User: I have a target and a starting antibody, shown as its heavy- and light-chain variable domains. The target is a heavy-metal-associated domain-containing protein from Eubacteriales.
Target sequence: MKKKITITGMNCGHCVARVKGIFEENNKVNNVEVMLEGSYVLLDSTLSDEEIVKILGEDYPVVSIEELLA
Starting design: VH: QVQLQESGPGLVKPSQTLSLTCTVSGYSITSGADDNWIRQHPGKGLEWIGYIFSIENIAYNPSLKSRVTISRDTSKNQFSLKLSSVTAADTAVYYCARYAGNDWYWGQGTLVTVSS VL: DVVMTQSPLSLPVTLGQPASISCRSSQSLLLNEGYSPLEWFQQRPGQSPRLLIYGASNRASGVPDRFSGSGSGTDFTLKISRVEAEDVGVYYCYQYLPKSPTFGQGTKLEIK

Predicted starting complex, target first:
Amino acid sequence: MKKKITITGMNCGHCVARVKGIFEENNKVNNVEVMLEGSYVLLDSTLSDEEIVKILGEDYPVVSIEELLA
Amino acid sequence: QVQLQESGPGLVKPSQTLSLTCTVSGYSITSGADDNWIRQHPGKGLEWIGYIFSIENIAYNPSLKSRVTISRDTSKNQFSLKLSSVTAADTAVYYCARYAGNDWYWGQGTLVTVSS
Amino acid sequence: DVVMTQSPLSLPVTLGQPASISCRSSQSLLLNEGYSPLEWFQQRPGQSPRLLIYGASNRASGVPDRFSGSGSGTDFTLKISRVEAEDVGVYYCYQYLPKSPTFGQGTKLEIK
């Protein structure tokens, strides 16, 4: 399941690396790309929307989650 | 202009806890900034100790993780390092450093000697 | 942990000549299209480190244009087009993949 997750709180390259690492630690994640411009994550995973919000925590509030076609 | 200054004892006895505070002045970001501790052993290279981004996002060097705590007091614009159970091997210059806005701001460093 | 290996460790250079420092990581540092979590620092004798390059290739504020960075994946290079006396010091590469940022061993640049 591929999703686009728009977040806030991601302001620099260190946050890009941190957000990518948060998802890469999870065994339900197949692929993750983090885009500083536009502040979003492209995620290929079996995670639910609720799990995604929890993983990102209060540091990276979720604005929206869009399901993407392969 | 962001300025960082380390403070704390320059001499610590073995088995005690090394405790340092970094005071940040000038520009003050409490979110979106990584507050780091980095040390440099005499005549050697830089070693990253850890950072605090938030209470939810703190990271430590795996080799030090069992002995290190980093914390932040945003009301005082300070962050701190505690390193427990020190030995002579912990003698180093300790730097505090803030990463924000694709820039780094370093303190001038403070020598901490571990000796009886 | 990601190991950062610098080459050379000692770099004597004649004033006005170019210098090149290599940094190799034990795993790929590519995060997204072209962005690399790789920074270069300069530490002059008796001073704190300062940032030279971020994202592998972007000069930090106030850094002279004789400094440039390049590379991606596992191989990175810092170049100084014409070495000046003020460039004496130790140069470190630094990676910040999450949870365990690491420095290279350092390259000591000297004027011969």
């Amino acid at each position: 399941m591929k999703k686009k997750i728009t977040i806030t709180g991601m302001n620099c390259g260190h946050c890009v690396a941190r957000v990518k690492g948060i998802f890469e630690e999870n065994n339900k994640v197949n692929n993750v790309e983090v885009m500083l411009e536009g502040s979003y994550v492209l995620l290929d995973s079996t995670l639910s929307d609720e799990e995604i919000v929890k993983i990102l925590g209060e540091d990276y509030p979720v604005v929206s989650i869009e399901e993407l076609l392969a | 202009q962001v300025q960082l200054q380390e403070s704390g004892p320059g001499l610590v006895k073995p088995s005690q806890t090394l405790s340092l505070t970094c005071t940040v002045s000038g520009y003050s970001i409490t979110s979106g900034a990584d507050d780091n501790w980095i040390r440099q052993h005499p005549g050697k290279g830089l070693e990253w100790i850890g950072y605090i981004f938030s209470i939810e996002n703190i990271a430590y060097n795996p080799s030090l993780k069992s002995r290190v705590t980093i914390s932040r007091d945003t009301s005082k614009n300070q962050f701190s390092l505690k390193l427990s159970s020190v030995t002579a091997a912990d003698t180093a210059v300790y730097y505090c450093a803030r990463y924000a806005g694709n820039d780094w701001y370093w303190g001038q460093g403070t020598l901490v000697t571990v000796s009886s | 942990d990601v190991v950062m290996t610098q080459s050379p460790l000692s770099l004597p250079v004649t004033l006005g000549q170019p210098a090149s420092i290599s940094c190799r990581s034990s795993q790929s540092l590519l995060l997204n299209e072209g962005y690399s979590p790789l920074e270069w620092f300069q530490q002059r004798p008796g001073q704190s480190p300062r940032l030279l390059i971020y994202g592998a290739s972007n000069r930090a504020s106030g850094v002279p244009d004789r400094f440039s960075g390049s590379g991606s994946g596992t191989d990175f290079t810092l170049k100084i087009s014409r070495v000046e006396a003020e460039d004496v010091g130790v140069y470190y590469c630094y990676q910040y993949l999450p949870k365990s940022p690491t420095f290279g061993q350092g390259t000591k640049l000297e004027i011969k």
How does the starting design sit?

Advisor: Residues are numbered sequentially along each chain. Every verdict here rests on a computed estimate of the interface, and the structures are models too; nothing is measured.

The heavy chain covers one side of the modelled site. In CDR-H1, Asp34 forms a salt bridge with target Arg18. In CDR-H2, Phe53 packs against Cys15, Arg18, Asp59 and Tyr60, while Ser54 and Asn57 hydrogen-bond to Asp59. In CDR-H3, Tyr99 and Trp104 lie on His14. The light chain covers the rest: Leu31 of CDR-L1 rests on Val16, Ala17 and Lys20, Asn32 bonds to the backbone of Val34, and Tyr96 of CDR-L3 packs on Gly13, His14 and Ala17.

User: Light-chain Tyr35, in CDR-L1, packs on target Gly13. Can you tell me whether binding gets worse or better with the Tyr35Leu variant?

Advisor: Better, most likely, so the swap is kept. Leu35 packs on Val16 instead of Gly13. A likely reason is that an aliphatic side chain suits an aliphatic neighbour.

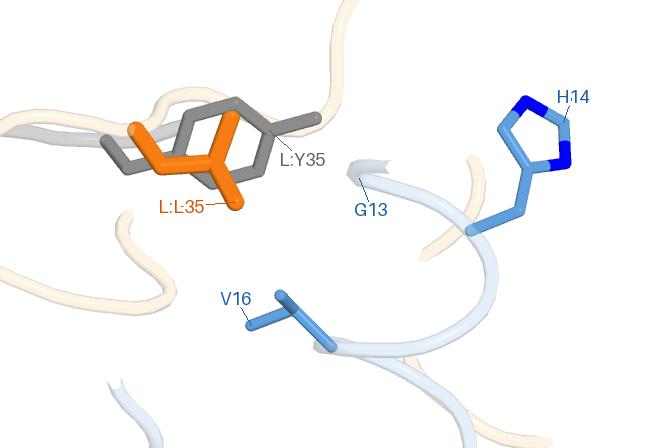
Light-chain Tyr35Leu beside target Gly13, His14 and Val16, with the old side chain in gray, the new one in orange and the target in blue. In every panel, a dashed line is a polar contact in that particular model; the text follows the consensus of the predictions, so the two can differ.

User: The next round joins heavy-chain Tyr99Arg and Gly101Asn, in CDR-H3, with light-chain Asn32Ser and Pro37Ala, in CDR-L1. Tyr99 packs on Cys12 and His14; Asn32 bonds to the Val34 backbone and packs on Met35; Gly101 and Pro37 have no steady contact. Would this help or hurt the interaction?

Advisor: Help, by prediction, and all four are carried forward. Arg99 hydrogen-bonds to His14 and packs on it, though it sits near the like charge of Arg18. Asn101 grazes Asn11, Cys12 and His14, Ser32 keeps the Val34 bond, and Ala37 touches nothing steadily. Elsewhere, light-chain Glu33 gains hydrogen bonds to the backbone of Leu36 and Glu37, while Trp104 leaves His14 and Leu31 loses its backbone bond to Lys20. The added polar contacts may explain the gain, but no single swap can take the credit.

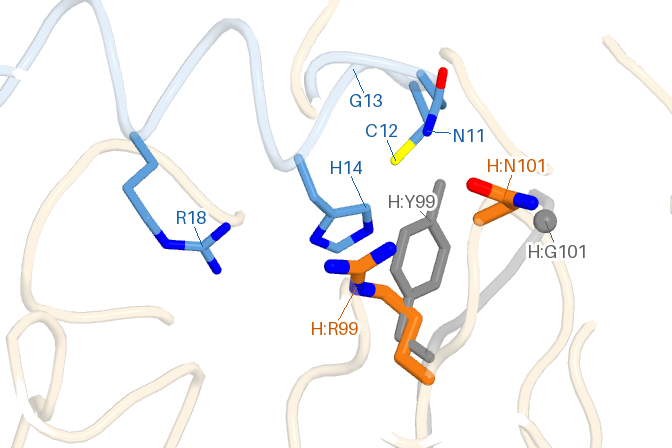
Heavy-chain Tyr99Arg and Gly101Asn, with target Asn11, Cys12, Gly13, His14 and Arg18.

User: Now heavy-chain Phe53Tyr and Ser54Tyr in CDR-H2, Arg99Pro in CDR-H3, and light-chain Leu31Phe in CDR-L1. Phe53 packs on Cys15, Arg18, Asp59 and Tyr60, Ser54 bonds to Asp59, Arg99 bonds to His14, and Leu31 packs on Val16 and Ala17. If adopted, would they be worth keeping?

Advisor: No, binding is predicted to decline sharply, so the best design so far stands. The modelled pose shifts. Tyr53 bonds to the Arg18 backbone and packs on Arg18 and Ile22; Tyr54 only packs on Asp59; Pro99 only packs on His14; Phe31 reaches Gly13, Val16 and Ala17. Trp104 returns to His14, but Tyr51 loses its hydrogen bond to Arg18 and Asn57 its packing there. Lost polar contacts probably matter, though the swaps came together.

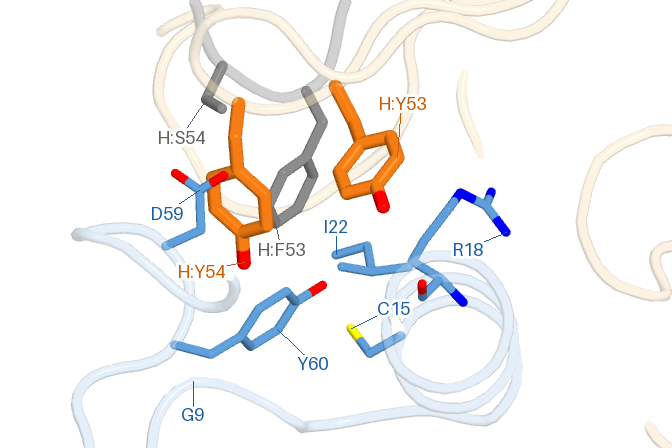
Heavy-chain Phe53Tyr and Ser54Tyr, with target Gly9, Cys15, Arg18, Ile22, Asp59 and Tyr60.

User: Next, heavy-chain Tyr51His and Glu56Thr in CDR-H2, with Asn102Tyr and Asp103Asn in CDR-H3. Tyr51 bonds to and packs on Arg18; Glu56 bonds to the Glu58 backbone but lies near the like charge of Asp59; Asn102 grazes Cys12; Asp103 has no steady contact. Could these boost binding?

Advisor: Yes, they likely boost it, and all four are carried forward. Tyr102 packs on Cys12 and His14 and bonds to the Gly13 backbone. His51 and Thr56 make only light contact with Arg18 and Asp59, and Asn103 makes none. Asn101 now packs on Cys12, Leu31 adds Gly13, and Leu35 moves from Val16 to Leu36, while Phe53 leaves Cys15. The larger, aromatic Tyr102 is a plausible contributor, but nothing isolates it.

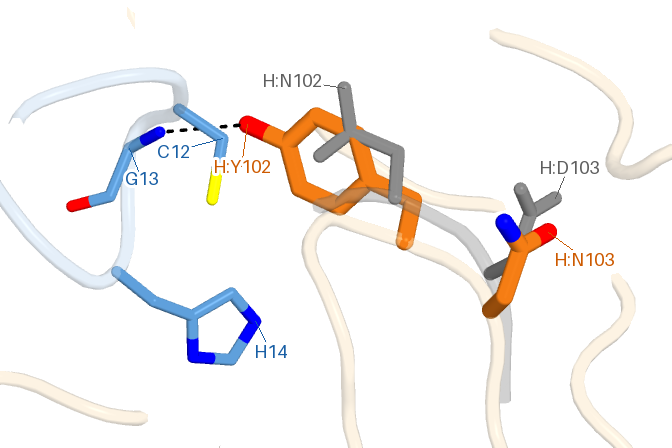
Heavy-chain Asn102Tyr and Asp103Asn, with target Cys12, Gly13 and His14.

User: Light-chain Glu33, in CDR-L1, packs on Met35, Leu36 and Glu37 and bonds to the backbone of Leu36 and Glu37. Does binding get worse or better with Glu33Asn?

Advisor: Far worse, most likely, so Glu33 stays. The model no longer places the binder with confidence, leaving no new contacts to read. Asparagine is shorter and uncharged, which may cost the paired backbone bonds. With only one swap made, the predicted loss belongs to it.

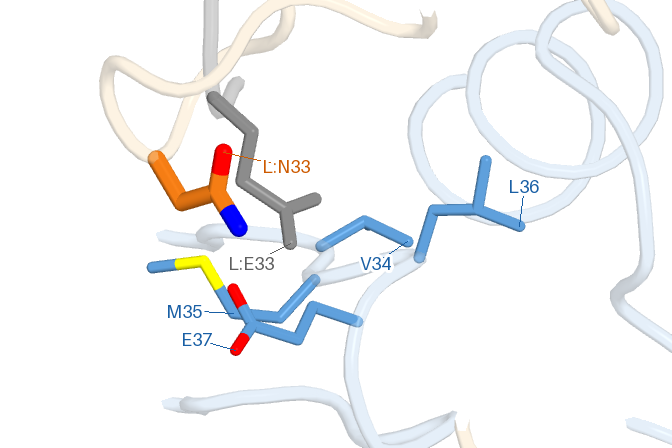
Light-chain Glu33Asn, with target Val34, Met35, Leu36 and Glu37.

User: Consider heavy-chain Phe53Trp (CDR-H2) and Tyr102Val (CDR-H3) with light-chain Leu31Ala and Leu35Ile (CDR-L1). Phe53 packs on Arg18, Asp59 and Tyr60; Tyr102 packs on Cys12 and His14 and bonds to the Gly13 backbone; Leu31 packs on Gly13, Val16 and Ala17; Leu35 packs on Leu36. Help or hurt?

Advisor: Hurt, and badly, by prediction; none is kept. The binder's placement becomes too uncertain to list contacts. Alanine offers less greasy surface than leucine, which may contribute, but the four effects can't be separated.

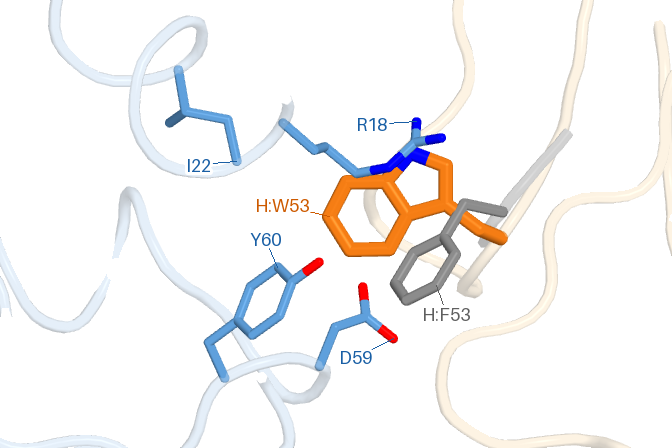
Heavy-chain Phe53Trp, with target Arg18, Ile22, Asp59 and Tyr60.

User: What about light-chain Leu31Ile alone? Leu31, in CDR-L1, packs on Gly13, Val16 and Ala17. Would it be worth keeping?

Advisor: Not especially; predicted binding barely changes, and leucine stays. Ile31 packs on the same three residues, as expected from a side chain of similar size and greasiness. Nearby, Leu35 adds Val16, while Glu33 loses its contacts with Met35 and Leu36 but not its bond to the Glu37 backbone.

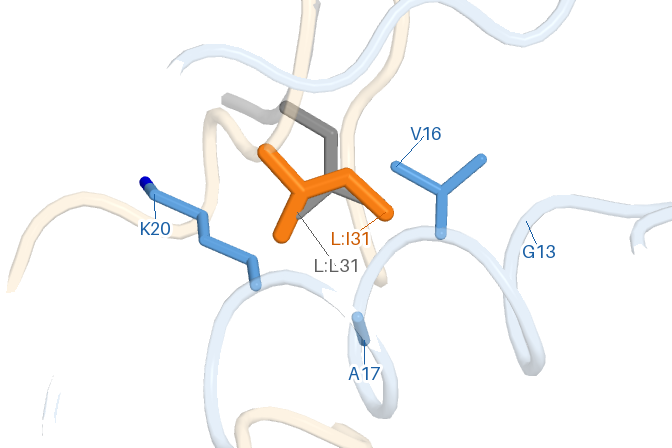
Light-chain Leu31Ile, with target Gly13, Val16, Ala17 and Lys20.

User: Next come heavy-chain Phe53Trp in CDR-H2, light-chain Ser32Gly and Leu35Ile in CDR-L1, and Tyr96Leu in CDR-L3. Phe53 packs on Arg18, Asp59 and Tyr60, Ser32 bonds to the Val34 backbone, Leu35 packs on Leu36, and Tyr96 packs on Gly13, His14 and Ala17. Could they boost binding?

Advisor: No, they likely reduce it greatly, and the best design so far is unchanged. No trustworthy placement emerges, so the new contacts are unknown. Glycine has no side chain to replace serine's hydrogen bond, one possible factor among four swaps.

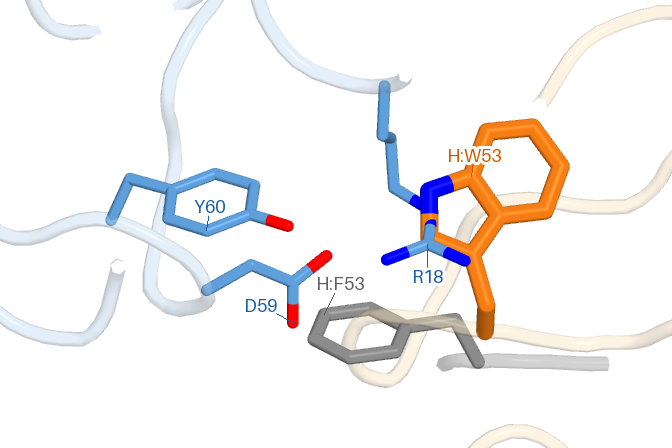
Heavy-chain Phe53Trp laid onto the earlier design's pose, with target Arg18, Asp59 and Tyr60.

User: Take heavy-chain Phe53Tyr (CDR-H2) and Tyr102Val (CDR-H3) with light-chain Leu31Tyr and Glu39Tyr (CDR-L1). Phe53 and Leu31 pack as before, Tyr102 still covers Cys12 and His14 and bonds to the Gly13 backbone, and Glu39 bonds to His14. Worse or better?

Advisor: Far worse, most likely, and nothing is carried forward. The modelled pose is again unreliable. Valine has no polar side-chain group to replace Tyr102's hydrogen bond, which may be part of the trouble; the blame can't be divided further.

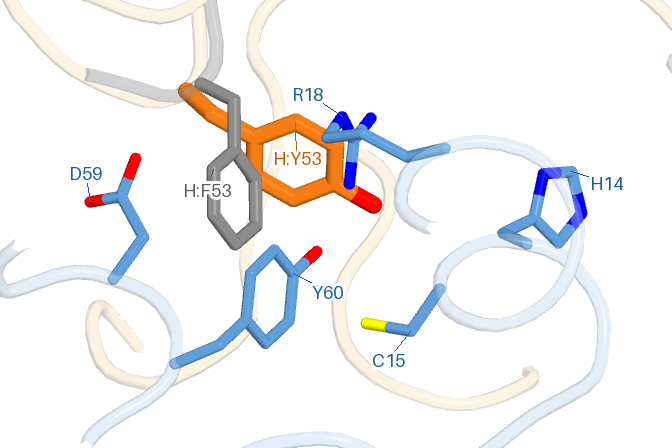
Heavy-chain Phe53Tyr laid onto the earlier design's pose, with target His14, Cys15, Arg18, Asp59 and Tyr60.

User: This round has heavy-chain Asn101His in CDR-H3, light-chain Glu39Leu in CDR-L1, and Tyr94Asn and Pro98Gly in CDR-L3. Asn101 packs on Cys12, Glu39 bonds to His14, Tyr94 grazes His14, and Pro98 packs on Ala17 and Gly21. Would it help or hurt?

Advisor: Hurt, with a large predicted loss, so all four are dropped. The binder has no dependable position in the model. Leucine's side chain can't hydrogen-bond to His14 as Glu39 does, a possible cause, but one of several.

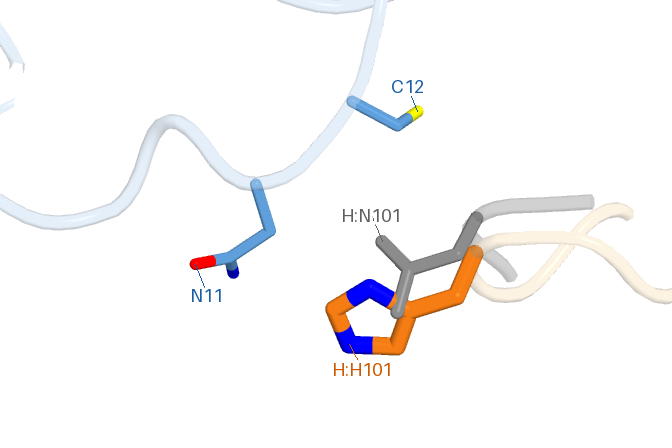
Heavy-chain Asn101His laid onto the earlier design's pose, with target Asn11 and Cys12.

User: Now four heavy-chain swaps: Asp34Leu in CDR-H1, Ser54Tyr and Asn57Trp in CDR-H2, and Tyr102Phe in CDR-H3. Asp34 forms the salt bridge with Arg18, Ser54 bonds to Asp59, Asn57 bonds to Asp59 and packs on Arg18, and Tyr102 makes its usual contacts. Worth keeping?

Advisor: No, binding is expected to drop steeply, and the best design so far stands. The model can't settle on a pose. Uncharged leucine can't form a salt bridge with Arg18, which may matter, though this combination doesn't isolate it.

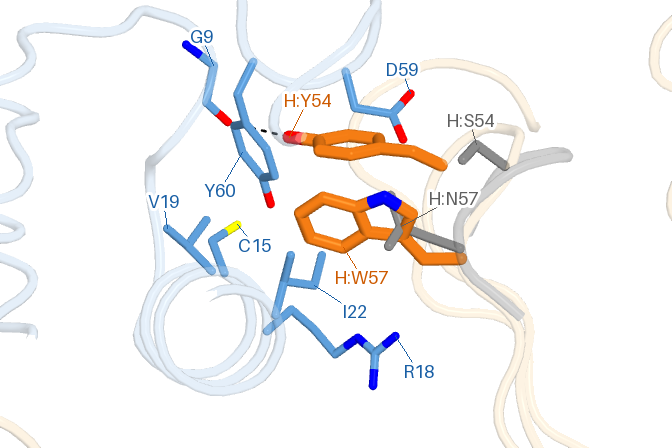
Heavy-chain Asn57Trp and Ser54Tyr, with target Gly9, Cys15, Arg18, Val19, Ile22, Asp59 and Tyr60.

User: Light-chain Ser32, in CDR-L1, bonds to the Val34 backbone. Could Ser32Lys alone boost binding?

Advisor: No, it likely reduces binding severely, so serine stays. The predicted placement loses its certainty, and no contacts show why. Lysine's long, charged side chain may simply not suit this spot.

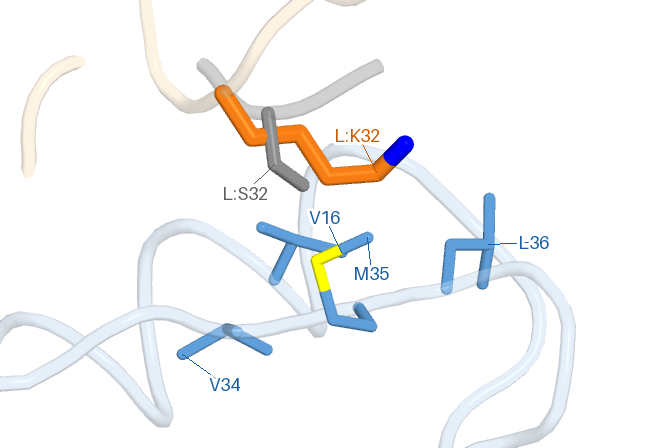
Light-chain Ser32Lys, with target Val16, Val34, Met35 and Leu36.

User: At the same light-chain position, does Ser32Asn make binding worse or better?

Advisor: Most likely neither, so serine is retained. Asn32, the starting residue here, keeps the bond to the Val34 backbone and packs on Met35. Leu31 regains its backbone bond to Lys20 but leaves Gly13; Leu35 adds Gly13 and Val16; Glu33 loses its contacts with Leu36. Another small, polar, uncharged side chain seems to serve about equally well.

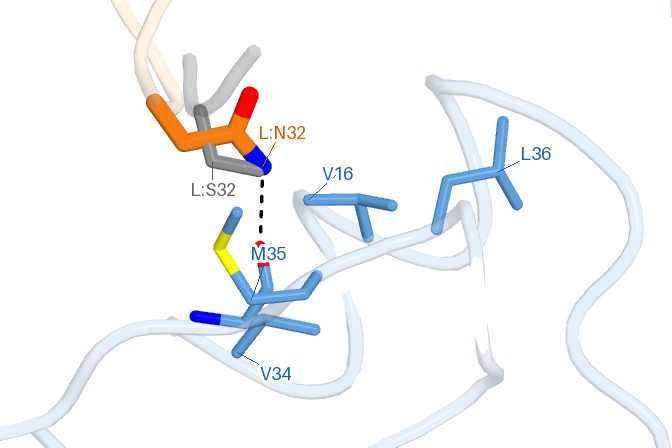
Light-chain Ser32Asn, with target Val16, Val34, Met35 and Leu36.

User: Next, heavy-chain Asp34Gln (CDR-H1) and Ser54Tyr (CDR-H2) join light-chain Glu33Ile (CDR-L1) and Tyr96Ser (CDR-L3). Asp34 pairs with Arg18, Ser54 bonds to Asp59, Glu33 bonds to the Leu36 and Glu37 backbone, and Tyr96 packs on Gly13, His14 and Ala17. Help or hurt?

Advisor: Hurt, very substantially by prediction, and none is adopted. The pose can't be trusted enough to describe. Isoleucine's side chain can't make Glu33's hydrogen bonds, a likely contributor alongside three other changes.

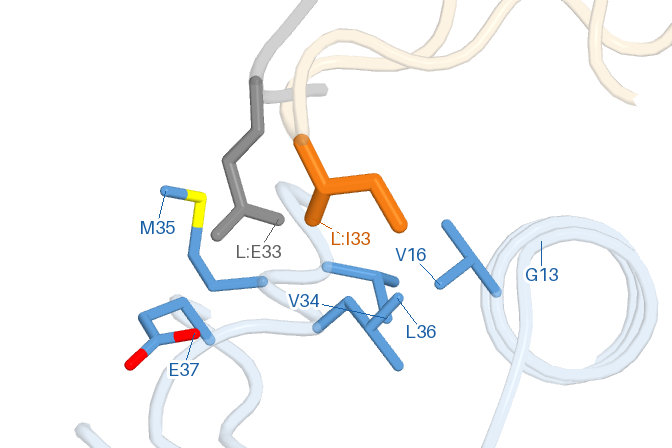
Light-chain Glu33Ile laid onto the earlier design's pose, with target Gly13, Val16, Val34, Met35, Leu36 and Glu37.

User: Consider heavy-chain Ser54Phe in CDR-H2, Arg99Tyr and Asn101Gly in CDR-H3, and light-chain Tyr94Glu in CDR-L3. Ser54 bonds to Asp59, Arg99 bonds to and packs on His14, Asn101 packs on Cys12, and Tyr94 grazes His14. Would they be worth keeping?

Advisor: No, predicted binding falls heavily, so the best design so far remains. Here the contacts can be read. Phe54 packs on Gly9, Asp59 and Tyr60, and Tyr99 on Cys12 and His14, but Gly101 and Glu94 hold nothing steadily. Trp104 gains His14 and Leu35 gains Val16, while Phe53 leaves Asp59 and Tyr102 loses both His14 and its bond to Gly13. The extra packing apparently doesn't repay the lost hydrogen bonds.

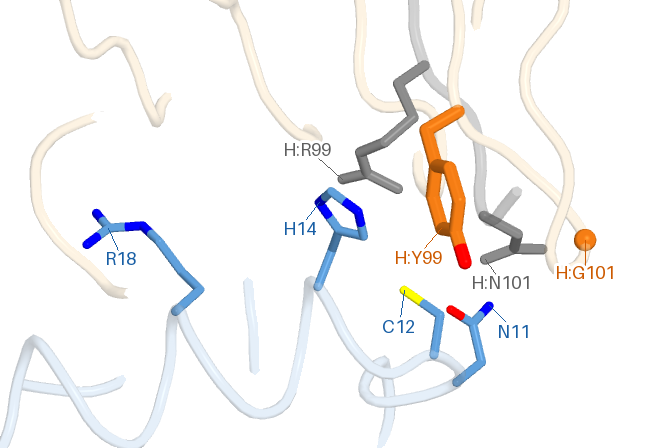
Heavy-chain Arg99Tyr and Asn101Gly, with target Asn11, Cys12, His14 and Arg18.

User: Another set is heavy-chain Thr56Ile (CDR-H2) and Tyr102Lys (CDR-H3) with light-chain Ser32Asp (CDR-L1) and Tyr94Thr (CDR-L3). Thr56 grazes Asp59, Tyr102 covers Cys12 and His14 and bonds to the Gly13 backbone, Ser32 bonds to the Val34 backbone, and Tyr94 grazes His14. Could it boost binding?

Advisor: No, it likely cuts binding by a wide margin, and no swap is kept. The modelled complex is too uncertain to yield contacts. Lysine lacks Tyr102's aromatic ring, which may hurt, but the combination hides each swap's share.

User: Now four in the heavy chain: His51Tyr in CDR-H2, and Arg99Tyr, Asn101Asp and Tyr102Asn in CDR-H3. His51 grazes Arg18, Arg99 bonds to His14, Asn101 packs on Cys12, and Tyr102 packs on Cys12 and His14 and bonds to the Gly13 backbone. Worse or better?

Advisor: Worse, most likely, though not drastically, so the set is dropped. Tyr51 regains its bond to and packing on Arg18, and Tyr99 packs on Cys12 and His14. Asp34 gains a bond to His14, Phe53 gains Cys15, and Trp104 gains His14. However, Asp101 and Asn102 make only light contact, and light-chain Ser32 loses its Val34 bond. Losing the aromatic ring at position 102 may outweigh the gains.

User: This round has heavy-chain Ala33Ser in CDR-H1, Arg99Phe and Asn101Tyr in CDR-H3, and light-chain Glu33Asn in CDR-L1. Ala33 has no steady contact, Arg99 bonds to His14, Asn101 packs on Cys12, and Glu33 makes its paired backbone bonds. Help or hurt?

Advisor: Hurt, again by a large predicted margin, and the best design so far is unchanged. There is no reliable pose to read. Light-chain Glu33Asn gave a similar loss alone, so it may account for much of this; the other three remain unresolved.

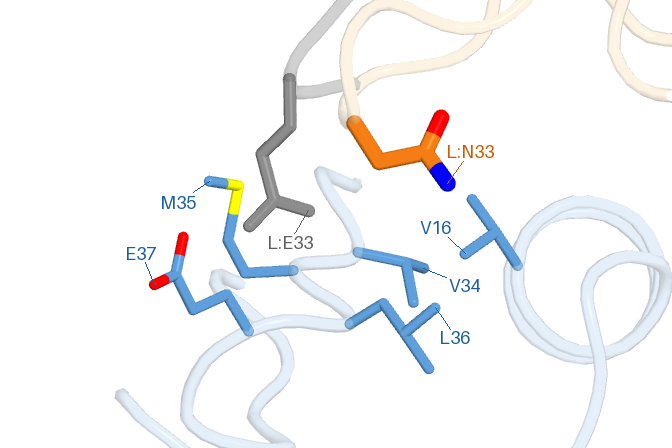
Light-chain Glu33Asn, with target Val16, Val34, Met35, Leu36 and Glu37.

User: Which design ends up best, and what does this target want from a binder?

Advisor: The best is the design reached with heavy-chain Tyr51His, Glu56Thr, Asn102Tyr and Asp103Asn, on top of the two earlier gains. It is predicted to bind far better than the start.
Final design: VH: QVQLQESGPGLVKPSQTLSLTCTVSGYSITSGADDNWIRQHPGKGLEWIGHIFSITNIAYNPSLKSRVTISRDTSKNQFSLKLSSVTAADTAVYYCARRANYNWYWGQGTLVTVSS VL: DVVMTQSPLSLPVTLGQPASISCRSSQSLLLSEGLSALEWFQQRPGQSPRLLIYGASNRASGVPDRFSGSGSGTDFTLKISRVEAEDVGVYYCYQYLPKSPTFGQGTKLEIK

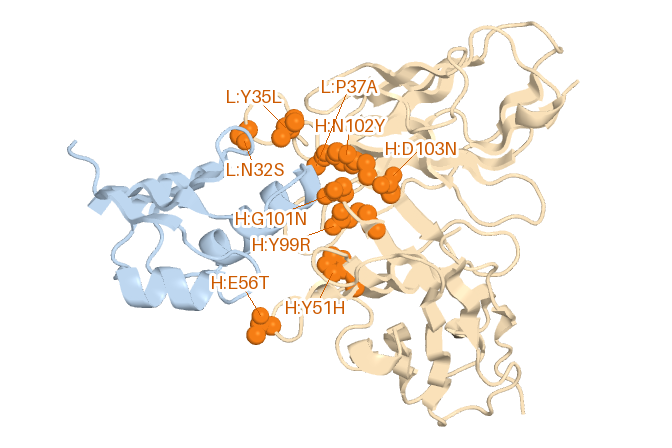
The whole final complex, with the target pale blue, the binder pale orange and the side chains that differ from the start as orange spheres.

The clearest lessons come from single swaps in light-chain CDR-L1. The predictions favor a glutamate at 33, bonding to the backbone of target Leu36 and Glu37; asparagine there is costly. Position 32 favors a small, polar, uncharged residue, serine or asparagine, to bond to the Val34 backbone, and lysine should be avoided. Position 31 accepts leucine or isoleucine against Gly13, Val16 and Ala17. At 35, leucine is favored over the original tyrosine, while isoleucine was tried only within losing sets.

The heavy-chain lessons are more tentative, because its swaps always came in groups. The predictions are consistent with keeping an acid at 34 for Arg18, phenylalanine at 53 for Arg18, Asp59 and Tyr60, and small polar residues at 54 and 57 for Asp59. In CDR-H3, arginine at 99, asparagine at 101 and tyrosine at 102 together cover Cys12, Gly13 and His14. Every set that altered one of these in the final design lost ground, but which swap did the damage is mostly unknown. The same caution covers light-chain Glu39, Tyr96 and Pro98. Overall, the predictions favor keeping matched polar contacts over trading them for bulk.